# Nanobody design review: a PqqD family protein from Paenibacillus

Target sequence: MLSNVVYSKNISWTLLSDSMFVFDEITNKMYLFKGLSRDFWLLIQNNSNISDVIKKLAETNNVEYTFMENKVVQITNKLVKKNLLIWS

Starting nanobody (both chains are numbered sequentially): EVQLVESGGGLVQAGGSLRLSCAASGRTVILLISGWFRQAPGKERTFVARINWSGSSTYYADSVKGRFTISRDNAKNTVYLQMNSLKPEDTAIYYCAASTSYSGDFDADYWGQGTQVTVSS

Here is the predicted structure of the unmutated complex.
Amino acid sequence: MLSNVVYSKNISWTLLSDSMFVFDEITNKMYLFKGLSRDFWLLIQNNSNISDVIKKLAETNNVEYTFMENKVVQITNKLVKKNLLIWS
Amino acid sequence: EVQLVESGGGLVQAGGSLRLSCAASGRTVILLISGWFRQAPGKERTFVARINWSGSSTYYADSVKGRFTISRDNAKNTVYLQMNSLKPEDTAIYYCAASTSYSGDFDADYWGQGTQVTVSS
């Protein structure tokens, strides 16, 4: 059941200008998100459903759903592998 | 690790139908592309059908177009192949396959062990 994600525990973030700084308090690693990864991260705050986020990002960026699906699925899998997101 | 398990194969008369299922187990990744390949005795494994994660895009080999339908149920983590109007030349081992990325070719990261479909005259 891999359709919803939420932020992992012990993760903090701040948006400075157009860059998102994400800090993992357990590993002490810092990550920098820009562009699509930043926008994706911010949308998850208010909607955990990945399909809804794909639709919103496709609309916002004026691209086909399948193009954005490809990008978002790869971002989601990467962030879950890094334990920055978890399945809910 | 992701594991793919096929079911629904068997023996059927020409003109009949079968529905194959591919259940994905294991966790941690979304499978962007899922699909089916088949391998007839003494032949190379060939593409049959693929579907993207949302189910909005499907593609079929010419030899099965109009007779086979690929679908998916993401709540069950399962991909289906409905095979209608079966012919003896559809006899093969059918393999479920999946990938976490797509660059224009279905280059699968994961494979099932296969299920036998035999179509008799």

Every structure and effect described here is a model's prediction, plausible but untested by experiment.

## CDR2 beside the target helix

The first step is Ser56→Arg in the binder's CDR2. Per the model, it probably boosts affinity for the target. Serine only grazes the target's Tyr65 and Thr66, whereas arginine packs against both, so its longer reach may be what helps. Nearby, binder Trp53 gains a backbone hydrogen bond to target Glu69, while binder Leu32 and Asn52 stop packing on Glu69 and Ser54 stops packing on Tyr65. This variant becomes the current lead.

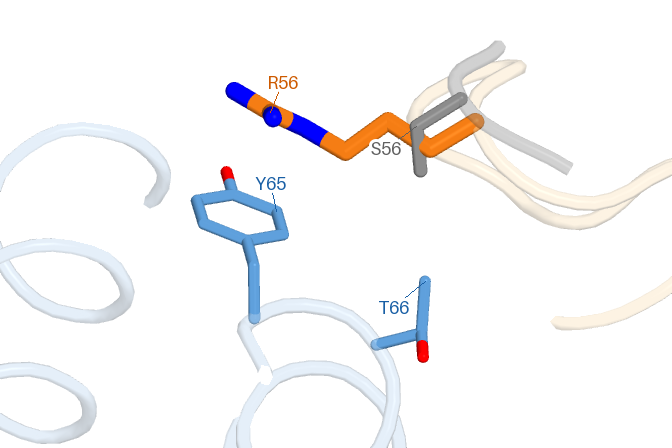
Ser56→Arg beside target Tyr65 and Thr66, with the old side chain in gray, the new one in orange and target residues in blue. In every panel, a dashed line is a polar contact in that particular model; some don't hold up in repeat predictions, and the text doesn't count them.

## CDR1 and its neighboring loops

Next comes Ile30→Thr in CDR1. Its predicted consequence is greatly weakened binding. Isoleucine rests on the target's Val73 and Trp87 and makes a backbone hydrogen bond to Asn77; with threonine, the model cannot place the binder reliably. A shorter, polar side chain presumably suits this hydrophobic patch poorly, and Ile30 stays.

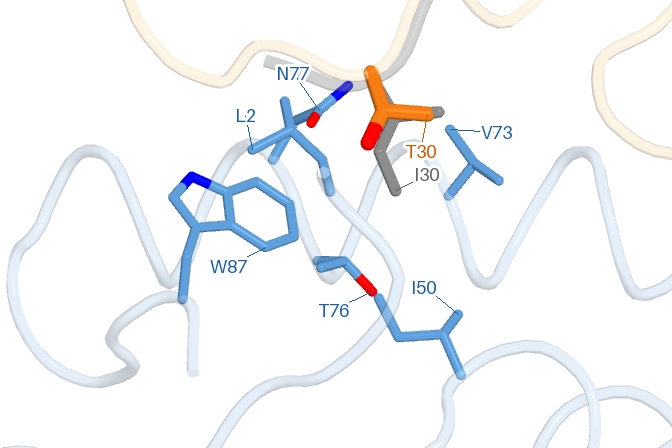
Ile30→Thr, laid onto the lead's pose, near target Val73, Thr76, Asn77 and Trp87.

One step combines Thr28→Asn in CDR1 with Ser54→Leu and Ser57→Thr in CDR2. The variant's affinity probably sinks far below the current lead's, and its binding position is uncertain. In the lead, Thr28 makes a backbone hydrogen bond to target Trp87, Ser57 skims Thr66, and Ser54 hydrogen-bonds to Glu69 through both backbone and side chain. Leucine lacks that hydroxyl, a possible cause, but the substitutions cannot be judged separately. None is kept.

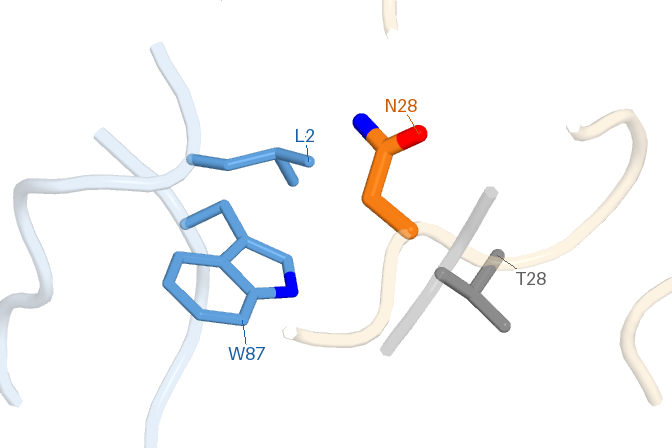
Thr28→Asn near target Leu2 and Trp87.

Carrying Leu32→Arg in CDR1, the binder is probably much weaker than the current lead. Leucine lies against Asn70 and Val73 on a target helix, and arginine yields no dependable pose. Although acidic Glu69 is close by, a long charged group may be hard to accommodate over the valine. Leu32 remains.

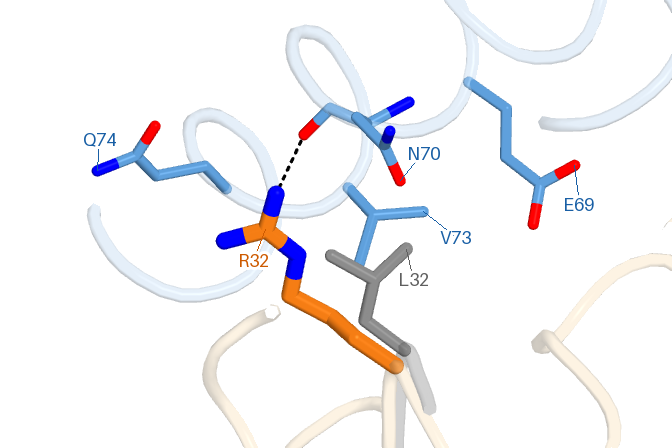
Leu32→Arg beside target Glu69, Asn70, Val73 and Gln74.

With Ile30→Val installed, the binder is expected to prove far inferior. Valine keeps the packing on target Val73 and Trp87 and the backbone bond to Asn77, and even adds contact with Leu2. The contacts therefore do not explain the drop. Isoleucine's extra carbon may fill the patch better, and the lead retains it.

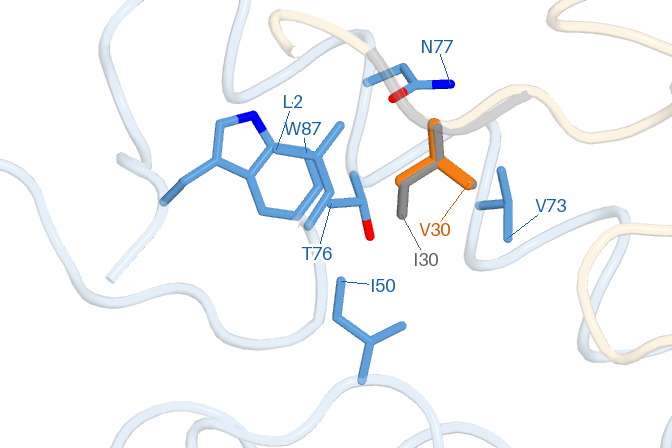
Ile30→Val among target Leu2, Val73, Asn77 and Trp87.

The Val29→Gln substitution in CDR1 is predicted to reduce affinity sharply. Valine packs against the target's Asn77, while the glutamine variant settles into no clear arrangement. Glutamine could in principle hydrogen-bond to asparagine, but a compact, branched residue may better support this loop's shape. The lead is unchanged.

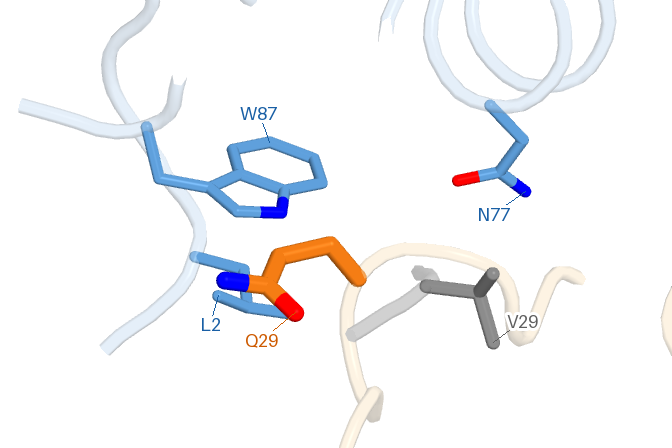
Val29→Gln, overlaid on the lead's pose, near target Leu2, Asn77 and Trp87.

The following step joins Asn52→Tyr and Ser54→Asn in CDR2 with Ser101→Arg in CDR3. Per the model, the set probably lowers affinity a great deal. The lead's Asn52 and Ser54 both hydrogen-bond to target Glu69, and Ser101 just brushes Gln74. The variant has no trustworthy pose. All the replacements are larger, so crowding is conceivable, though no single one can be blamed. The set is dropped.

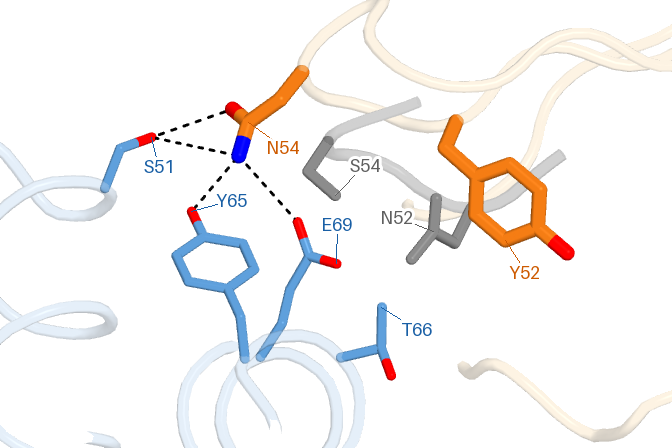
Ser54→Asn and Asn52→Tyr near target Ser51, Tyr65, Thr66 and Glu69.

Thr28→Ile, Ile30→Ser and Ser54→His are then made together. The computed consequence is severely weakened binding. The model no longer docks the binder with confidence, leaving in doubt the lead's bonds from Thr28 to target Trp87, Ile30 to Asn77 and Ser54 to Glu69. Given the earlier results at position 30, serine there is a reasonable suspect, but this step does not isolate it. Nothing is carried forward.

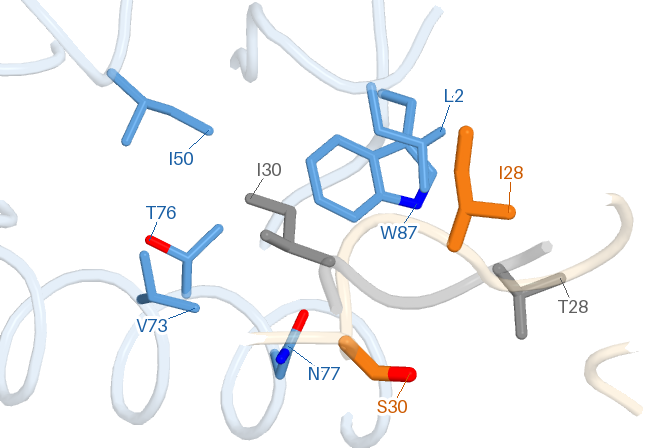
Ile30→Ser and Thr28→Ile, placed on the lead's pose, around target Leu2, Val73, Asn77 and Trp87.

The Leu32→Met variant's affinity probably falls well below that of the current lead. Methionine preserves leucine's packing on target Asn70 and Val73 and also reaches Glu69, so lost contacts cannot account for the result. Since arginine also fares badly here, the site may prefer leucine's compact, branched shape to a long flexible chain. Leucine is retained.

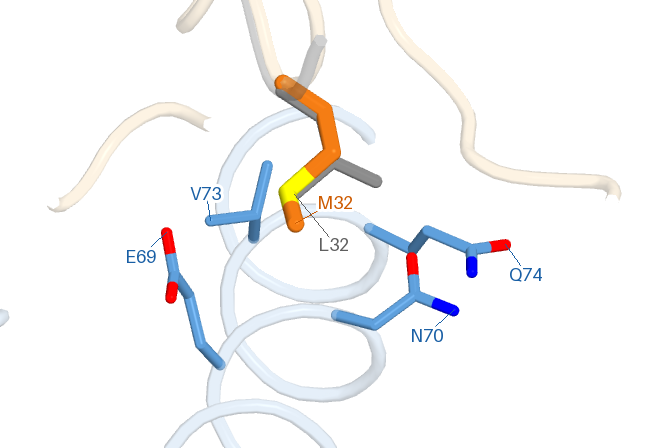
Leu32→Met against target Glu69, Asn70, Val73 and Gln74.

## Position 52, facing Thr66 and Glu69

Carrying Asn52→Phe in CDR2, the binder is probably stronger than the current lead. Asparagine's hydrogen bond to target Glu69 gives way to a ring that packs on both Thr66 and Glu69. Binder Leu32 also regains its packing on Glu69, and Ser101 settles against Gln74. Covering the carbon atoms of these polar target residues appears to be worth more than the lost bond. The Phe52 variant becomes the current lead.

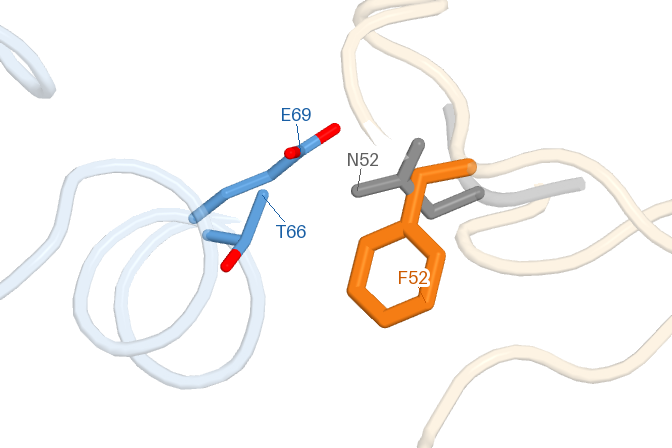
Asn52→Phe beside target Thr66 and Glu69.

With Phe52→Ser installed, the binder is predicted to be markedly inferior. Serine makes only glancing contact with target Glu69 and no longer packs on Thr66, while binder Ser101 loses its packing on Gln74. This supports the inference that the position benefits from a broad packing surface. Phe52 stays.

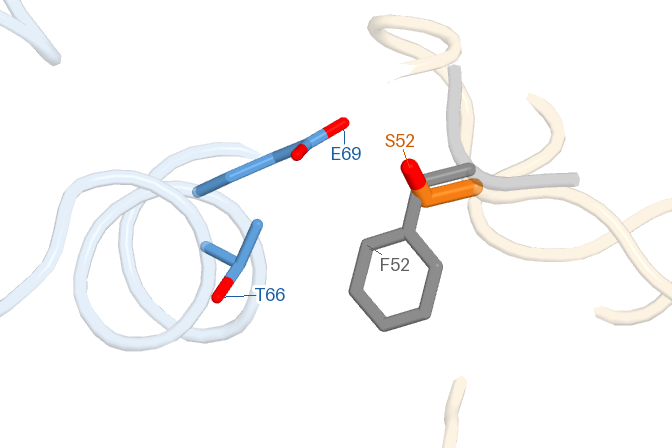
Phe52→Ser beside target Thr66 and Glu69.

The Phe52→Arg substitution reduces modelled affinity, though less drastically than serine does. Like phenylalanine, arginine packs on target Thr66 and Glu69, and it adds a salt bridge to Glu69 and a hydrogen bond to Asn70. However, the backbone bonds from binder Trp53 to Glu69 and from Tyr102 to Asn70 disappear, as does Ser101's packing on Gln74. The new polar contacts seem to come at the expense of the surrounding fit, and the lead keeps phenylalanine.

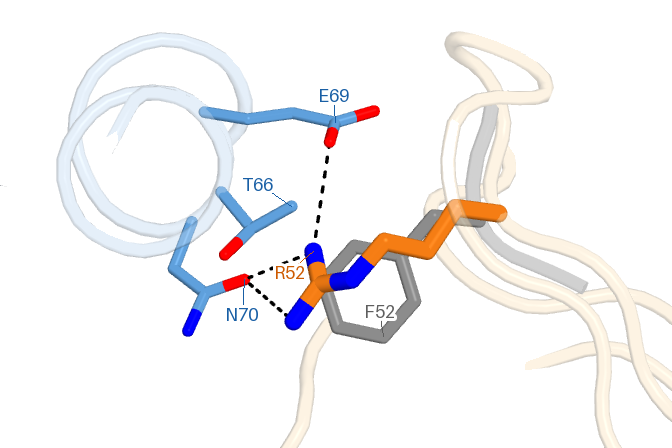
Phe52→Arg with target Thr66, Glu69 and Asn70.

## The loops along Asn70, Val73 and Trp87

Val29→Tyr, Ser54→Tyr and Tyr102→His alter each CDR in one step. Per the model, they probably lower affinity substantially. In the lead, Val29 packs on target Asn77, Ser54 packs on Tyr65 and bonds to Glu69, and Tyr102 makes a backbone bond to Asn70. No reliable complex emerges for the variant. Tyrosine may be too bulky in place of the small residues, but the individual effects are unresolved, and none of the substitutions is adopted.

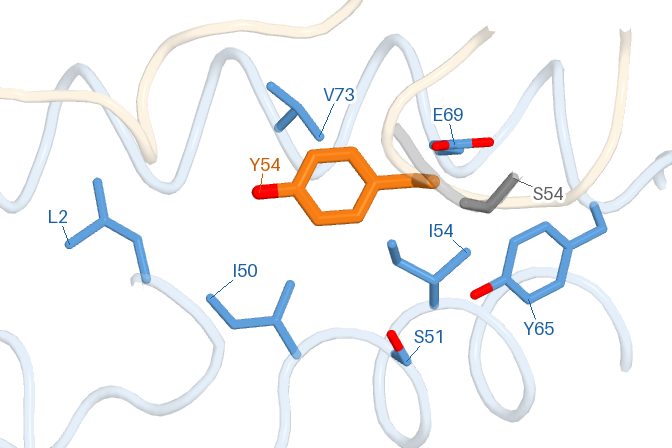
Ser54→Tyr, superposed on the lead's pose, near target Ile50, Ile54, Tyr65 and Glu69.

For Ile30→Tyr, the expected consequence is much weaker binding. Isoleucine's seat on target Val73 and Trp87, with its backbone bond to Asn77, gives way to an ill-defined pose. Smaller residues and now a larger one all fare poorly, which suggests a site with a narrow tolerance for shape. Ile30 is kept.

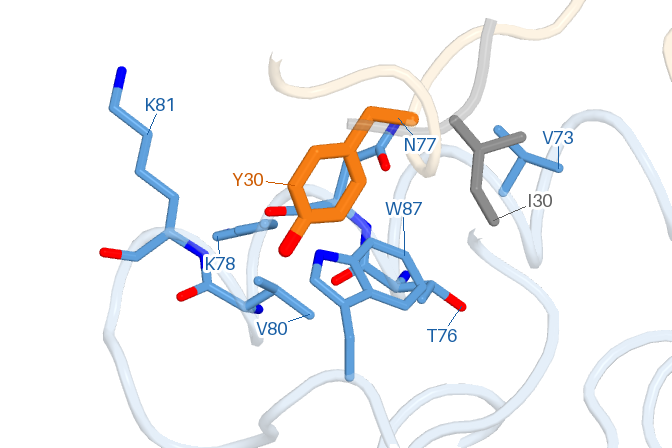
Ile30→Tyr, laid onto the lead's pose, near target Val73, Thr76, Asn77, Lys81 and Trp87.

Another step pairs Thr28→Leu and Ser34→Thr in CDR1 with Ser101→Ala in CDR3. This variant's affinity probably rises above the current lead's. Leu28 preserves the backbone bond to target Trp87 and adds packing on Leu2 and Trp87, while binder Ile30 gains contact with Thr76. Ala101 packs on Gln74 as serine does, and neither residue at position 34 steadily touches the target. Wider hydrophobic coverage is a plausible explanation, although leucine's share is not isolated. All three substitutions enter the current lead.

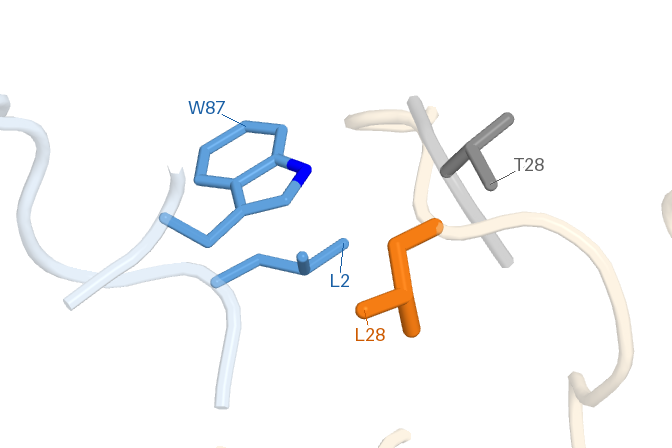
Thr28→Leu beside target Leu2 and Trp87.

Carrying Leu32→Asn, the binder is probably far weaker than the current lead. Leucine spans target Glu69, Asn70 and Val73, whereas asparagine leaves the binder's placement unresolved. The two side chains branch similarly, so the site seems to need a nonpolar surface as well as that shape. Leu32 stays.

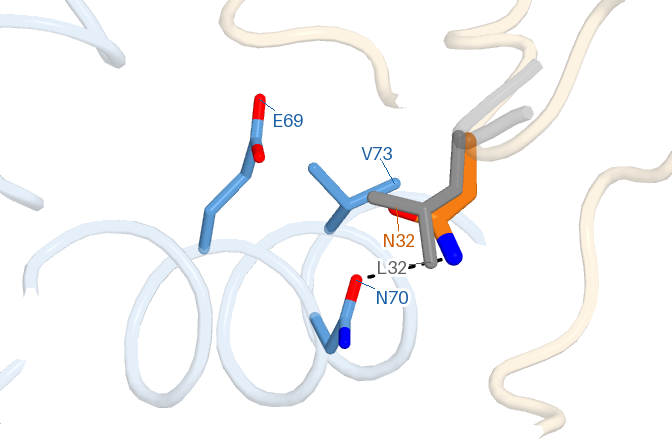
Leu32→Asn near target Glu69, Asn70 and Val73.

## The resulting complex

The best design overall carries Thr28→Leu, Ser34→Thr, Asn52→Phe, Ser56→Arg and Ser101→Ala. It is predicted to bind far better than the starting nanobody, and its interface is modelled with confidence.

Final sequence: EVQLVESGGGLVQAGGSLRLSCAASGRLVILLITGWFRQAPGKERTFVARIFWSGRSTYYADSVKGRFTISRDNAKNTVYLQMNSLKPEDTAIYYCAASTAYSGDFDADYWGQGTQVTVSS

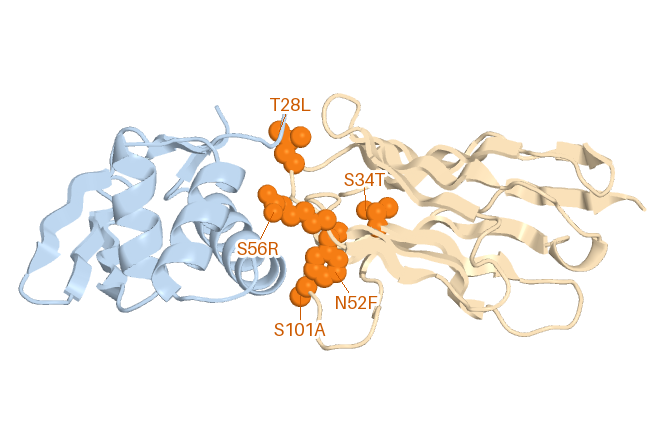
The whole final complex, with the target in pale blue, the binder in pale orange and the side chains that differ from the start as orange spheres.

## What this target wants from a binder

The predictions favor closely fitted aliphatic side chains in CDR1. Binder Ile30 covers target Leu2, Val73, Thr76 and Trp87 and bonds through its backbone to Asn77, while Leu32 lies across Glu69, Asn70 and Val73. Neither position tolerates any replacement tried, even valine at 30 or methionine at 32. Val29 is preferred to glutamine against Asn77. Leu28 extends the packing over Leu2 and Trp87, though its support comes from a combined step.

In CDR2, the predictions favor phenylalanine at 52 over target Thr66 and Glu69, and a long arginine at 56 reaching Tyr65. Binder Trp53, never varied, packs on target Ile50 and makes a backbone bond to Glu69. Ser54 also bonds to Glu69 and is prudent to keep: every variant with a larger residue there fares badly, although each carries other substitutions. In CDR3, a small residue at 101 rests on target Gln74, and Tyr102's backbone bonds to Asn70.

The modelled results argue against polar, charged or resized side chains at binder positions 30 and 32, against a small residue at 52, and against trading backbone hydrogen bonds for a salt bridge to Glu69. On this target, they favor a good fit over simply adding contacts.